Side-chain changes in an antibody Fv directed at 8-oxo-dGTP diphosphatase

The target is 8-oxo-dGTP diphosphatase from Planctomycetota: MSSVTRIAIAVVERDGRYLVGLRTKQQTLAGKAEFPGGKVEANETFEAAAIRECLEETGLEIEIVSHLDSVEWDYDHGRIALEFILCRVGSQQEPRPPFRWVAGNELPNLDWPDANQTVIQKL

The starting Fv, numbered sequentially along each chain, is: VH: QVQLVQSGAEVKKPGSSVKVSCKASGYTSGVLYISWVRQAPGQGLEYLGYILLKYGLTNYNDKFKGRVTITADKSTSTAYMELSSLRSEDTAVYYCARARRDKTQFEFDVWGQGTMVTVSS VL: DVVMTQSPLSLPVTLGQPASISCRSSQSLLDFFGDYSLYWFQQRPGQSPRRLIYKASNRASGVPDRFSGSGSGTDFTLKISRVEAEDVGVYYCMQSIEDPPTFGQGTKLEIK

Predicted complex (target, then binder):
Amino acid sequence: MSSVTRIAIAVVERDGRYLVGLRTKQQTLAGKAEFPGGKVEANETFEAAAIRECLEETGLEIEIVSHLDSVEWDYDHGRIALEFILCRVGSQQEPRPPFRWVAGNELPNLDWPDANQTVIQKL
Amino acid sequence: QVQLVQSGAEVKKPGSSVKVSCKASGYTSGVLYISWVRQAPGQGLEYLGYILLKYGLTNYNDKFKGRVTITADKSTSTAYMELSSLRSEDTAVYYCARARRDKTQFEFDVWGQGTMVTVSS
Amino acid sequence: DVVMTQSPLSLPVTLGQPASISCRSSQSLLDFFGDYSLYWFQQRPGQSPRRLIYKASNRASGVPDRFSGSGSGTDFTLKISRVEAEDVGVYYCMQSIEDPPTFGQGTKLEIK
């Protein structure tokens, strides 16, 4: 039985803008856009992981709004399950660089990993 | 700037338990993974588990599941590893290490000084 | 568990000469994002381990550039271009592609 790696992605929206960062050249997919997110830990929900990862990566406290999309991919070590979760901020706090607010209509102009393509079209 | 300071050496009898502490300092934000790795005399390294200190979320190596318990005290930034039902084979230096996760990657970048645990009758 | 196999287990080297340590995994270490989940640690006598190389080929901060990592798939190599006396110790590779993280047996580097 293949293992499944679960990844939670926080799609954080504020006033028609989305919280987006650029990956550095030392990271996988350097120069590509990303949402906050990461691996869901054992005994942790996708929602809890989205909140945790967003806080750690950006400094922002967020609230869950809804599920947006699920994407699963097979690879050499099993499956990756990505869960895209719509979130909002409770205040007008600003994120840590490199994360910034990007207008929704500008999102298709950014260079995204393949796994994000379907979600970007929904926003 | 992050430093990990562990409790002192312990001598234990078979069948007892040991609890080793690991206090983190120089860390002021975010999630802190504290992992435990041991090294028997003249042997290699063996992963035991980790805790996300702020969140209490744990992961254990199945080899030790049922004998190892990892806990934390958020107010003192201290993690604890308790190993029960000790045997002579558990004689080792026990290290705590700060781990980092970047999406799926997991690595140890800062190590404590080690705690020698000797199990003998 | 992913098995990590190092060779040689003992590596006597003349001061100033190159050294090479091999690490082989029982499965590919390529992760979903295209990085290799392979790490090298150095443990000097009487000291805690210290990270040398992350993601197969990236030197950690403060590591001299005489250390380099390479490899792909299941086969990885740590090289020291010119061994110095301070390089004495045991070297470990580690994978984190699957839980639990696992280490190679270690390679003891000595000056002969």

All structures here are computed rather than measured, as is every judgment that a change strengthens, weakens or preserves binding.

(1) Binding to the target under VH K103→H is predicted to be severely impaired. In the parent, meaning the best design so far, this CDR-H3 lysine forms salt bridges with target E34 and E57 and a hydrogen bond to the backbone of target G37, despite lying near the like charge of target R23. With histidine, the Fv cannot be placed reliably on the target. Histidine is shorter and mostly uncharged, so it probably cannot serve the two carboxylates. The lysine stays.

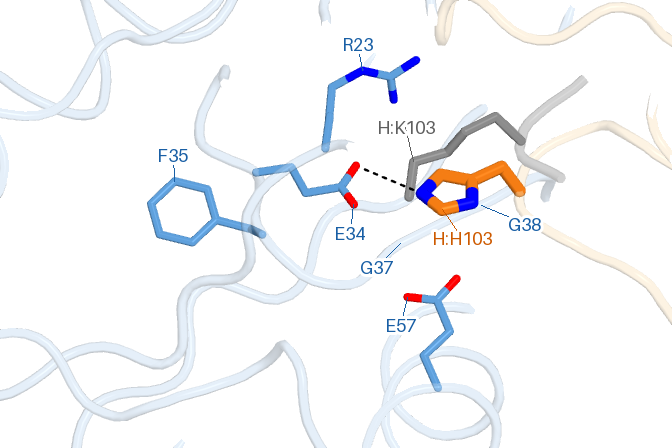
VH K103→H, with the old side chain in gray, the new one in orange, and target residues including R23, E34, G37 and E57 in blue. In every panel, a dashed line is a polar contact in that particular model; the discussion ignores those that don't recur across predictions.

(2) In the VL F33→E variant, the Fv's predicted hold on the target is about the same. The CDR-L1 phenylalanine rests against target I7 and T28. Glutamate gives up that packing and sits near the like charge of target E34. Elsewhere, VH K103 gains contact with target I9, while contacts with target G37, Y75 and H77 are lost. The contacts do not explain why this costs so little. The parent is kept.

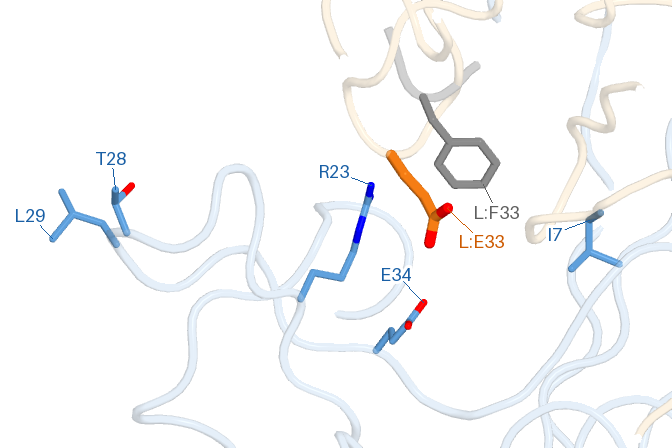
VL F33→E, shown with target I7, R23, T28, L29 and E34.

(3) Relative to the parent, VH K103→G greatly reduces computed binding. Glycine removes the entire side chain, including the amino group that pairs with target E34 and E57, and no dependable model of the complex emerges. Since both a ring and an empty space fare badly here, the loss of a far-reaching positive charge is a likelier cause than crowding. The change is discarded.

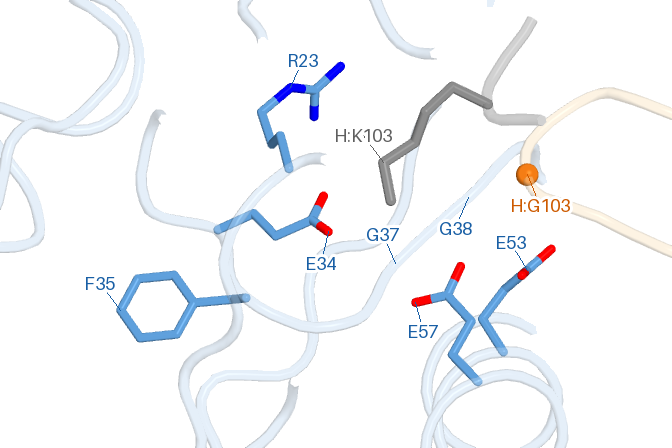
VH K103→G, with target residues including E34, G37, E53 and E57.

(4) Following VH G30→P, the complex is predicted to be more stable. The CDR-H1 glycine only grazes target E56, whereas proline lies against L55 on the same target helix. Across the interface, VL G34 and VL D35 gain hydrogen bonds to target T28. Proline offers the leucine a small nonpolar surface and restricts the loop's backbone, and either effect may help. This variant becomes the parent.

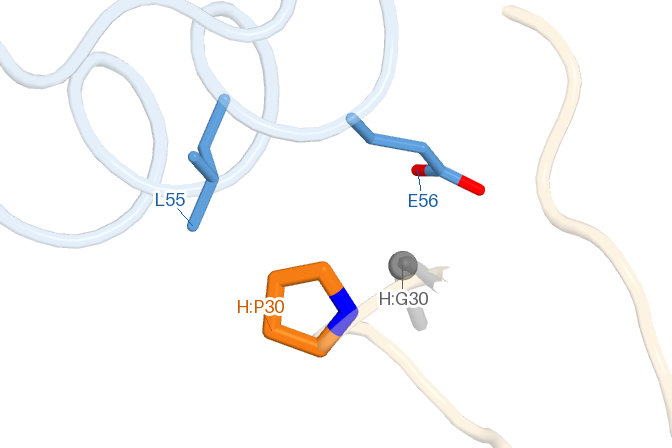
VH G30→P beside target L55 and E56.

(5) For VH R101→N, the computed verdict is a large loss. The CDR-H3 arginine makes a salt bridge with target E41 and lies along target K39, although both are positive. The asparagine variant has no trustworthy bound arrangement. A short, neutral amide presumably replaces neither the charge pairing nor the long packing surface, and the arginine is retained.

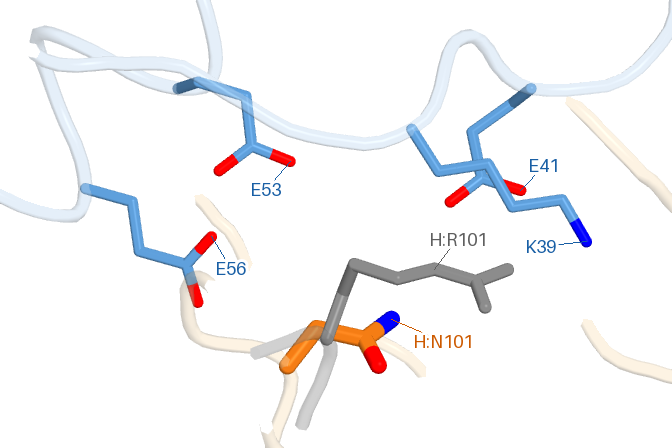
VH R101→N, laid onto the parent's pose, with target K39, E41, E53 and E56.

(6) Predicted binding under VH R101→Y is badly impaired. Tyrosine has ample surface to offer target K39, but it cannot form the arginine's salt bridge with target E41, and the Fv's position is again uncertain. Taken with the asparagine result, this suggests that neither bulk nor hydrogen-bonding capacity substitutes for the positive charge. The parent stands.

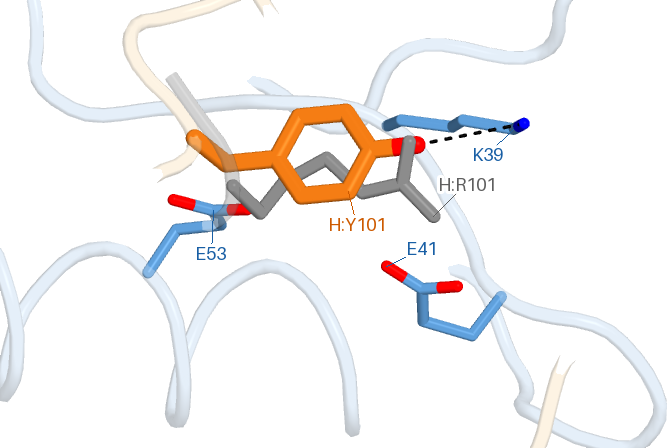
VH R101→Y, shown with target K39, E41 and E53.

(7) In the VL L30→K variant, the modelled hold on the target is weaker. The CDR-L1 leucine makes only glancing contact with target Y75 and H77, while the lysine forms a hydrogen bond to H77 through its backbone. An added bond does not account for a loss. One possibility is that leucine supports the shape of its own loop better than a charged side chain does. Leucine is kept.

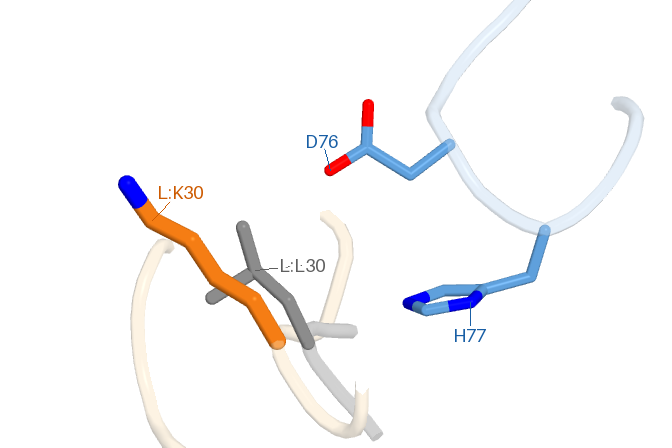
VL L30→K near target D76 and H77.

(8) The expected effect of VL F33→D, relative to the parent, is a sharp drop in binding. In this parent the phenylalanine contacts target I7, and with aspartate no convincing complex is obtained. Lost packing and added negative charge cannot be the whole explanation, because glutamate is tolerated in variant 2. The shorter aspartate may hold its charge in a less forgiving place, though the two variants also have different parents. The change is dropped.

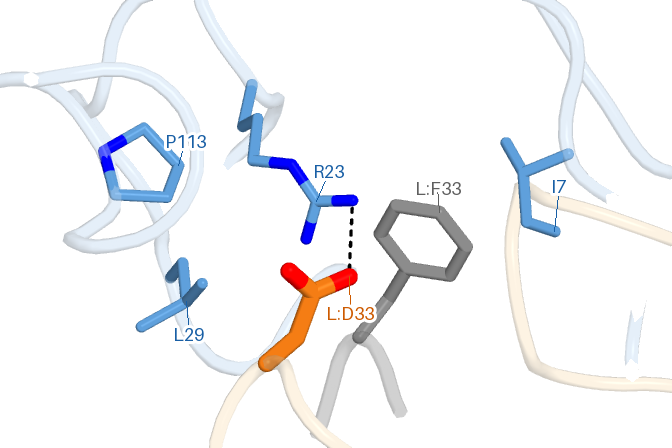
VL F33→D, shown with target I7, R23, L29 and P113.

(9) Following VH Y33→W, the modelled complex is more stable. The CDR-H1 tyrosine lies against target E41 and hydrogen-bonds to target E41 and R52. Tryptophan gives up those bonds but keeps the E41 packing, and it reaches target E56 for both packing and a hydrogen bond. The larger indole thus seems well suited to spanning the target's loop and helix. VL E98 also gains a hydrogen bond to target H77, while VL G34 and VL D35 lose theirs to target T28. The tryptophan is carried forward alongside VH P30.

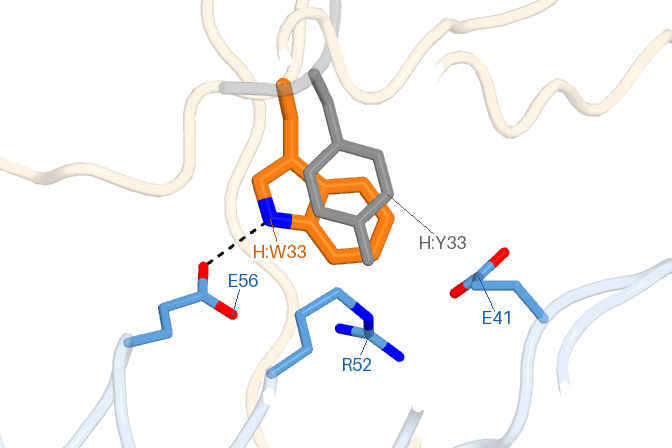
VH Y33→W among target E41, R52 and E56.

(10) For VH F108→I, the predicted verdict is neutral. Neither side chain at this CDR-H3 position makes lasting contact with the target. Some packing lapses elsewhere, that of VH W33 against target E56 and of VH Y50 and VH L57 against target E41, without evident cost. Another hydrophobic residue appears acceptable here, but it brings no advantage and is not adopted.

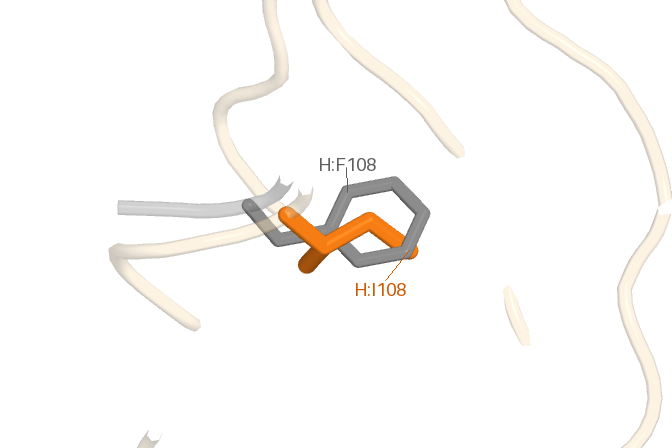
VH F108→I, with no target residue close enough to be drawn.

(11) Under VH P30→Y, binding is expected to be greatly impaired. The parent's proline sits against target L55, whereas the tyrosine variant yields no well-defined complex. Glycine supports a bound model at this position with almost no contact, so the missing proline is unlikely to be the only problem. The large aromatic ring may simply not fit. Proline remains.

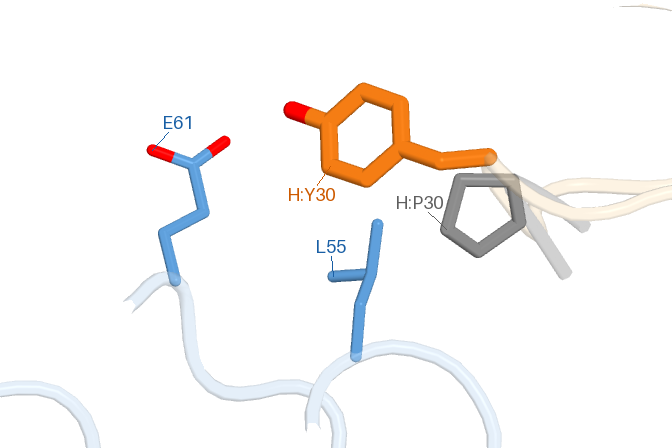
VH P30→Y, shown with target L55 and E61.

(12) In the VL Y36→N variant, the Fv is predicted to hold the target more weakly. Neither residue at this CDR-L1 position touches the target consistently, yet VL S28 loses its backbone hydrogen bond to target H77, and VH L57 loses contact with target E41. The effect is presumably indirect, with the aromatic ring helping to brace the binding loops. The tyrosine is retained.

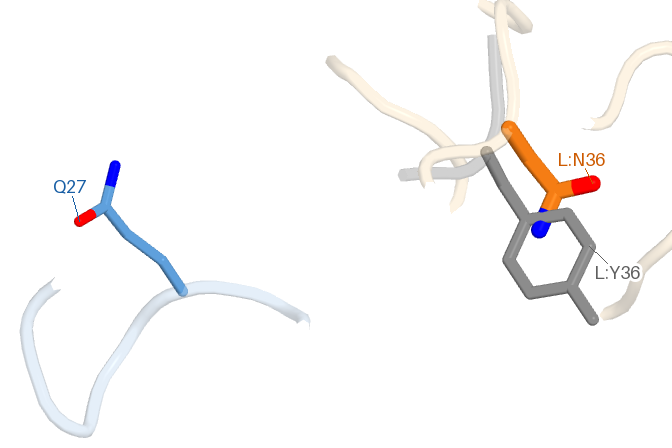
VL Y36→N, shown with target Q27.

(13) Relative to the parent, VH L52→I improves predicted binding. The CDR-H2 leucine packs against target R52, which isoleucine scarcely reaches. Around it, however, VH W33 gains packing with target R52, VH K54 with target L55, and VH L57 with target N43. In exchange, VH V31 loses its packing with target R52, VH W33 its packing with target E56, and VH K103 a hydrogen bond to the backbone of target F35. The beta-branched side chain may let its neighbors settle more favorably. This variant is the new parent.

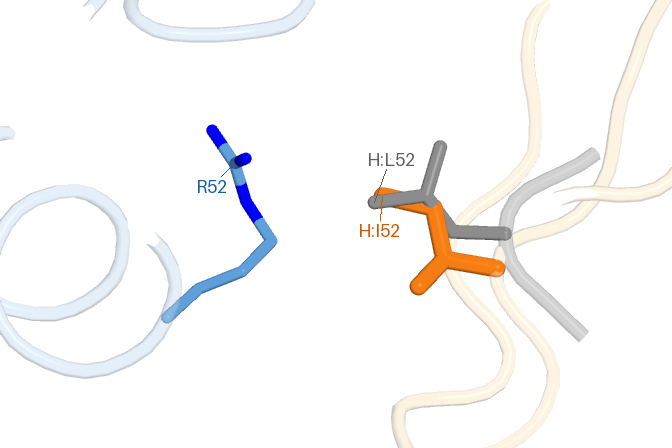
VH L52→I beside target R52.

(14) Following VH Y55→N, the complex is computed to be less stable. The CDR-H2 tyrosine lies against target R52, and asparagine makes no persistent contact. VL F32 also loses its packing with target Y75. Gains between VH V31 and target R52, VH K103 and target F35, and VL Q27 and target H77 evidently do not compensate. An aromatic face is a good partner for arginine, which probably explains the preference. Tyrosine stays.

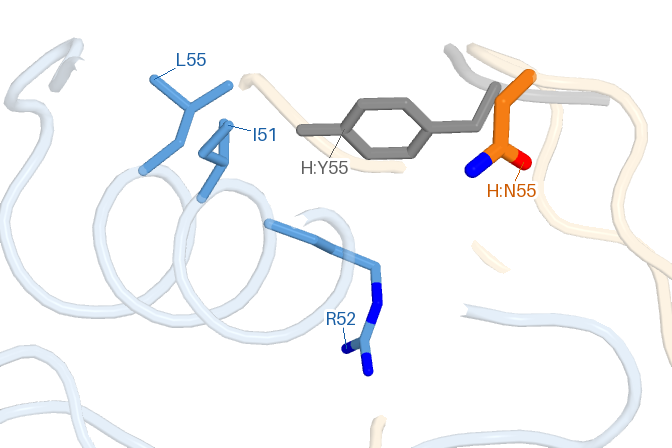
VH Y55→N, shown with target I51, R52 and L55.

(15) For VL D35→N, the verdict on predicted binding is no real difference. The CDR-L1 aspartate hydrogen-bonds to both the side chain and the backbone of target T28, while asparagine merely brushes target Q26, Q27 and T28. These bonds to a target loop may be worth little overall, as is common where water can take a partner's place. The parent is unchanged.

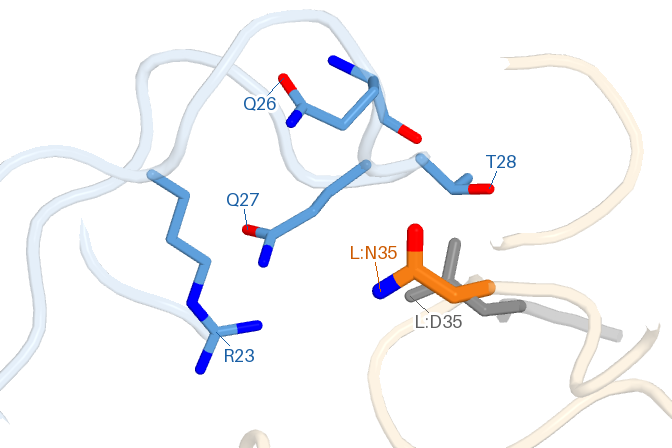
VL D35→N, shown with target R23, Q26, Q27 and T28.

(16) Modelled binding under VH K103→S is heavily impaired. In this parent the lysine pairs with target E34 and E57, bonds to the backbone of target G37, and shares a main-chain hydrogen bond with target K39. With serine, the binding arrangement is unresolved. A small hydroxyl probably lacks the necessary reach and charge, in agreement with the histidine and glycine results. Lysine is kept.

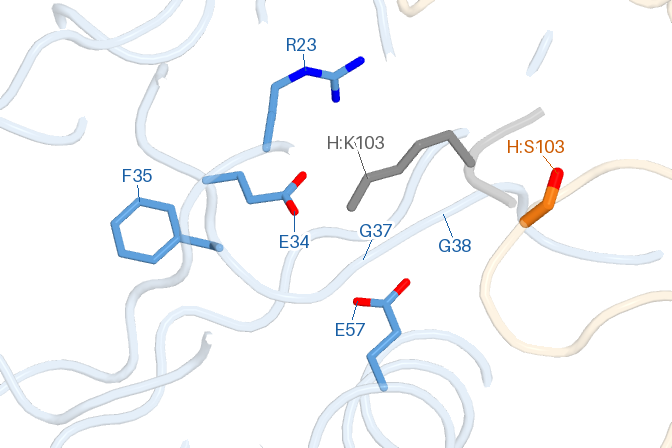
VH K103→S, laid onto the parent's pose, with target residues including E34, G37 and E57.

(17) In the VL Q27→S variant, the expected hold on the target is essentially unchanged. Both residues at this CDR-L1 position only skim target H77. Elsewhere, VL F32 gains packing with target L82 and VL D35 gains a salt bridge with target R23, while VH K103 loses its salt bridge with target E57. These shifts may offset one another. The change is not carried forward.

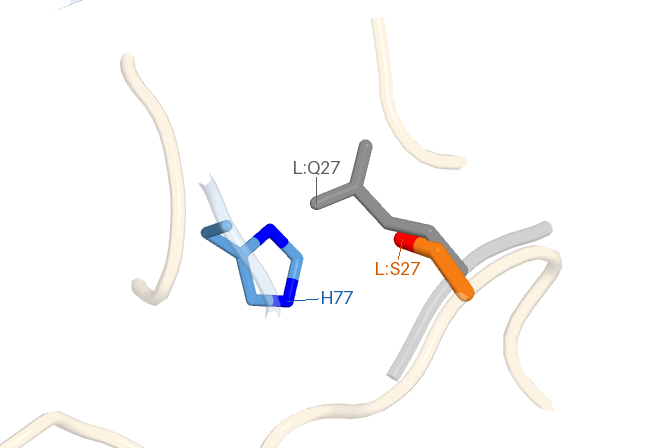
VL Q27→S near target H77.

The best design of the series combines VH G30→P, VH Y33→W and VH L52→I. It is predicted to bind far better than the starting Fv, and its interface is modelled with confidence.

Its sequence is: VH: QVQLVQSGAEVKKPGSSVKVSCKASGYTSPVLWISWVRQAPGQGLEYLGYIILKYGLTNYNDKFKGRVTITADKSTSTAYMELSSLRSEDTAVYYCARARRDKTQFEFDVWGQGTMVTVSS VL: DVVMTQSPLSLPVTLGQPASISCRSSQSLLDFFGDYSLYWFQQRPGQSPRRLIYKASNRASGVPDRFSGSGSGTDFTLKISRVEAEDVGVYYCMQSIEDPPTFGQGTKLEIK

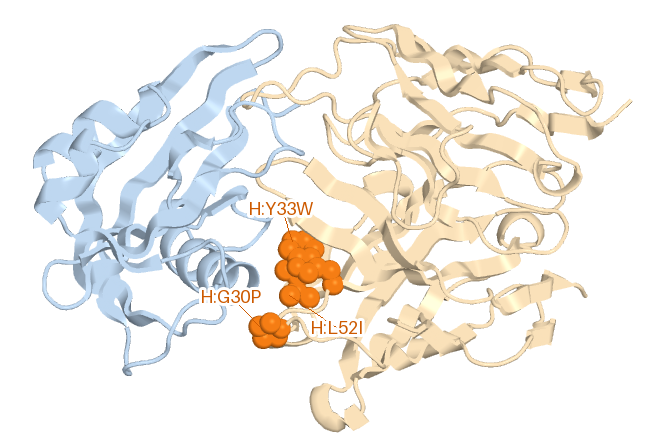
The whole final complex, with the target in pale blue, the Fv in pale orange, and the side chains that differ from the start as orange spheres.

Against this target, the predictions most clearly favor long, positively charged side chains in CDR-H3. VH K103 pairs with target E34 and E57, VH R101 pairs with target E41, and every replacement tried at either position brings a large predicted loss.

Around target R52, L55 and E56 and the adjacent E41 loop, the predictions favor well-fitted nonpolar and aromatic surfaces. These are a compact proline at VH 30, a tryptophan that both packs and hydrogen-bonds at VH 33, and a tyrosine at VH 55 against target R52. Isoleucine is preferred to leucine at VH 52, apparently through its effect on its neighbors. VH Y50 and VH L57 also engage the target's E41 loop, VL F32 lies against target W73, Y75 and I80, and VL D99 pairs with target K39, although no variant tests these positions.

The predictions leave some freedom at VL 27, VL 35 and VH 108, and they tolerate glutamate at VL 33. They argue against aspartate at VL 33, a bulky ring at VH 30, a small amide at VH 55, and polar replacements for VL L30 or VL Y36, which appear to matter despite little direct contact. Above all, they disfavor giving up either of the CDR-H3 charges that meet the target's glutamates.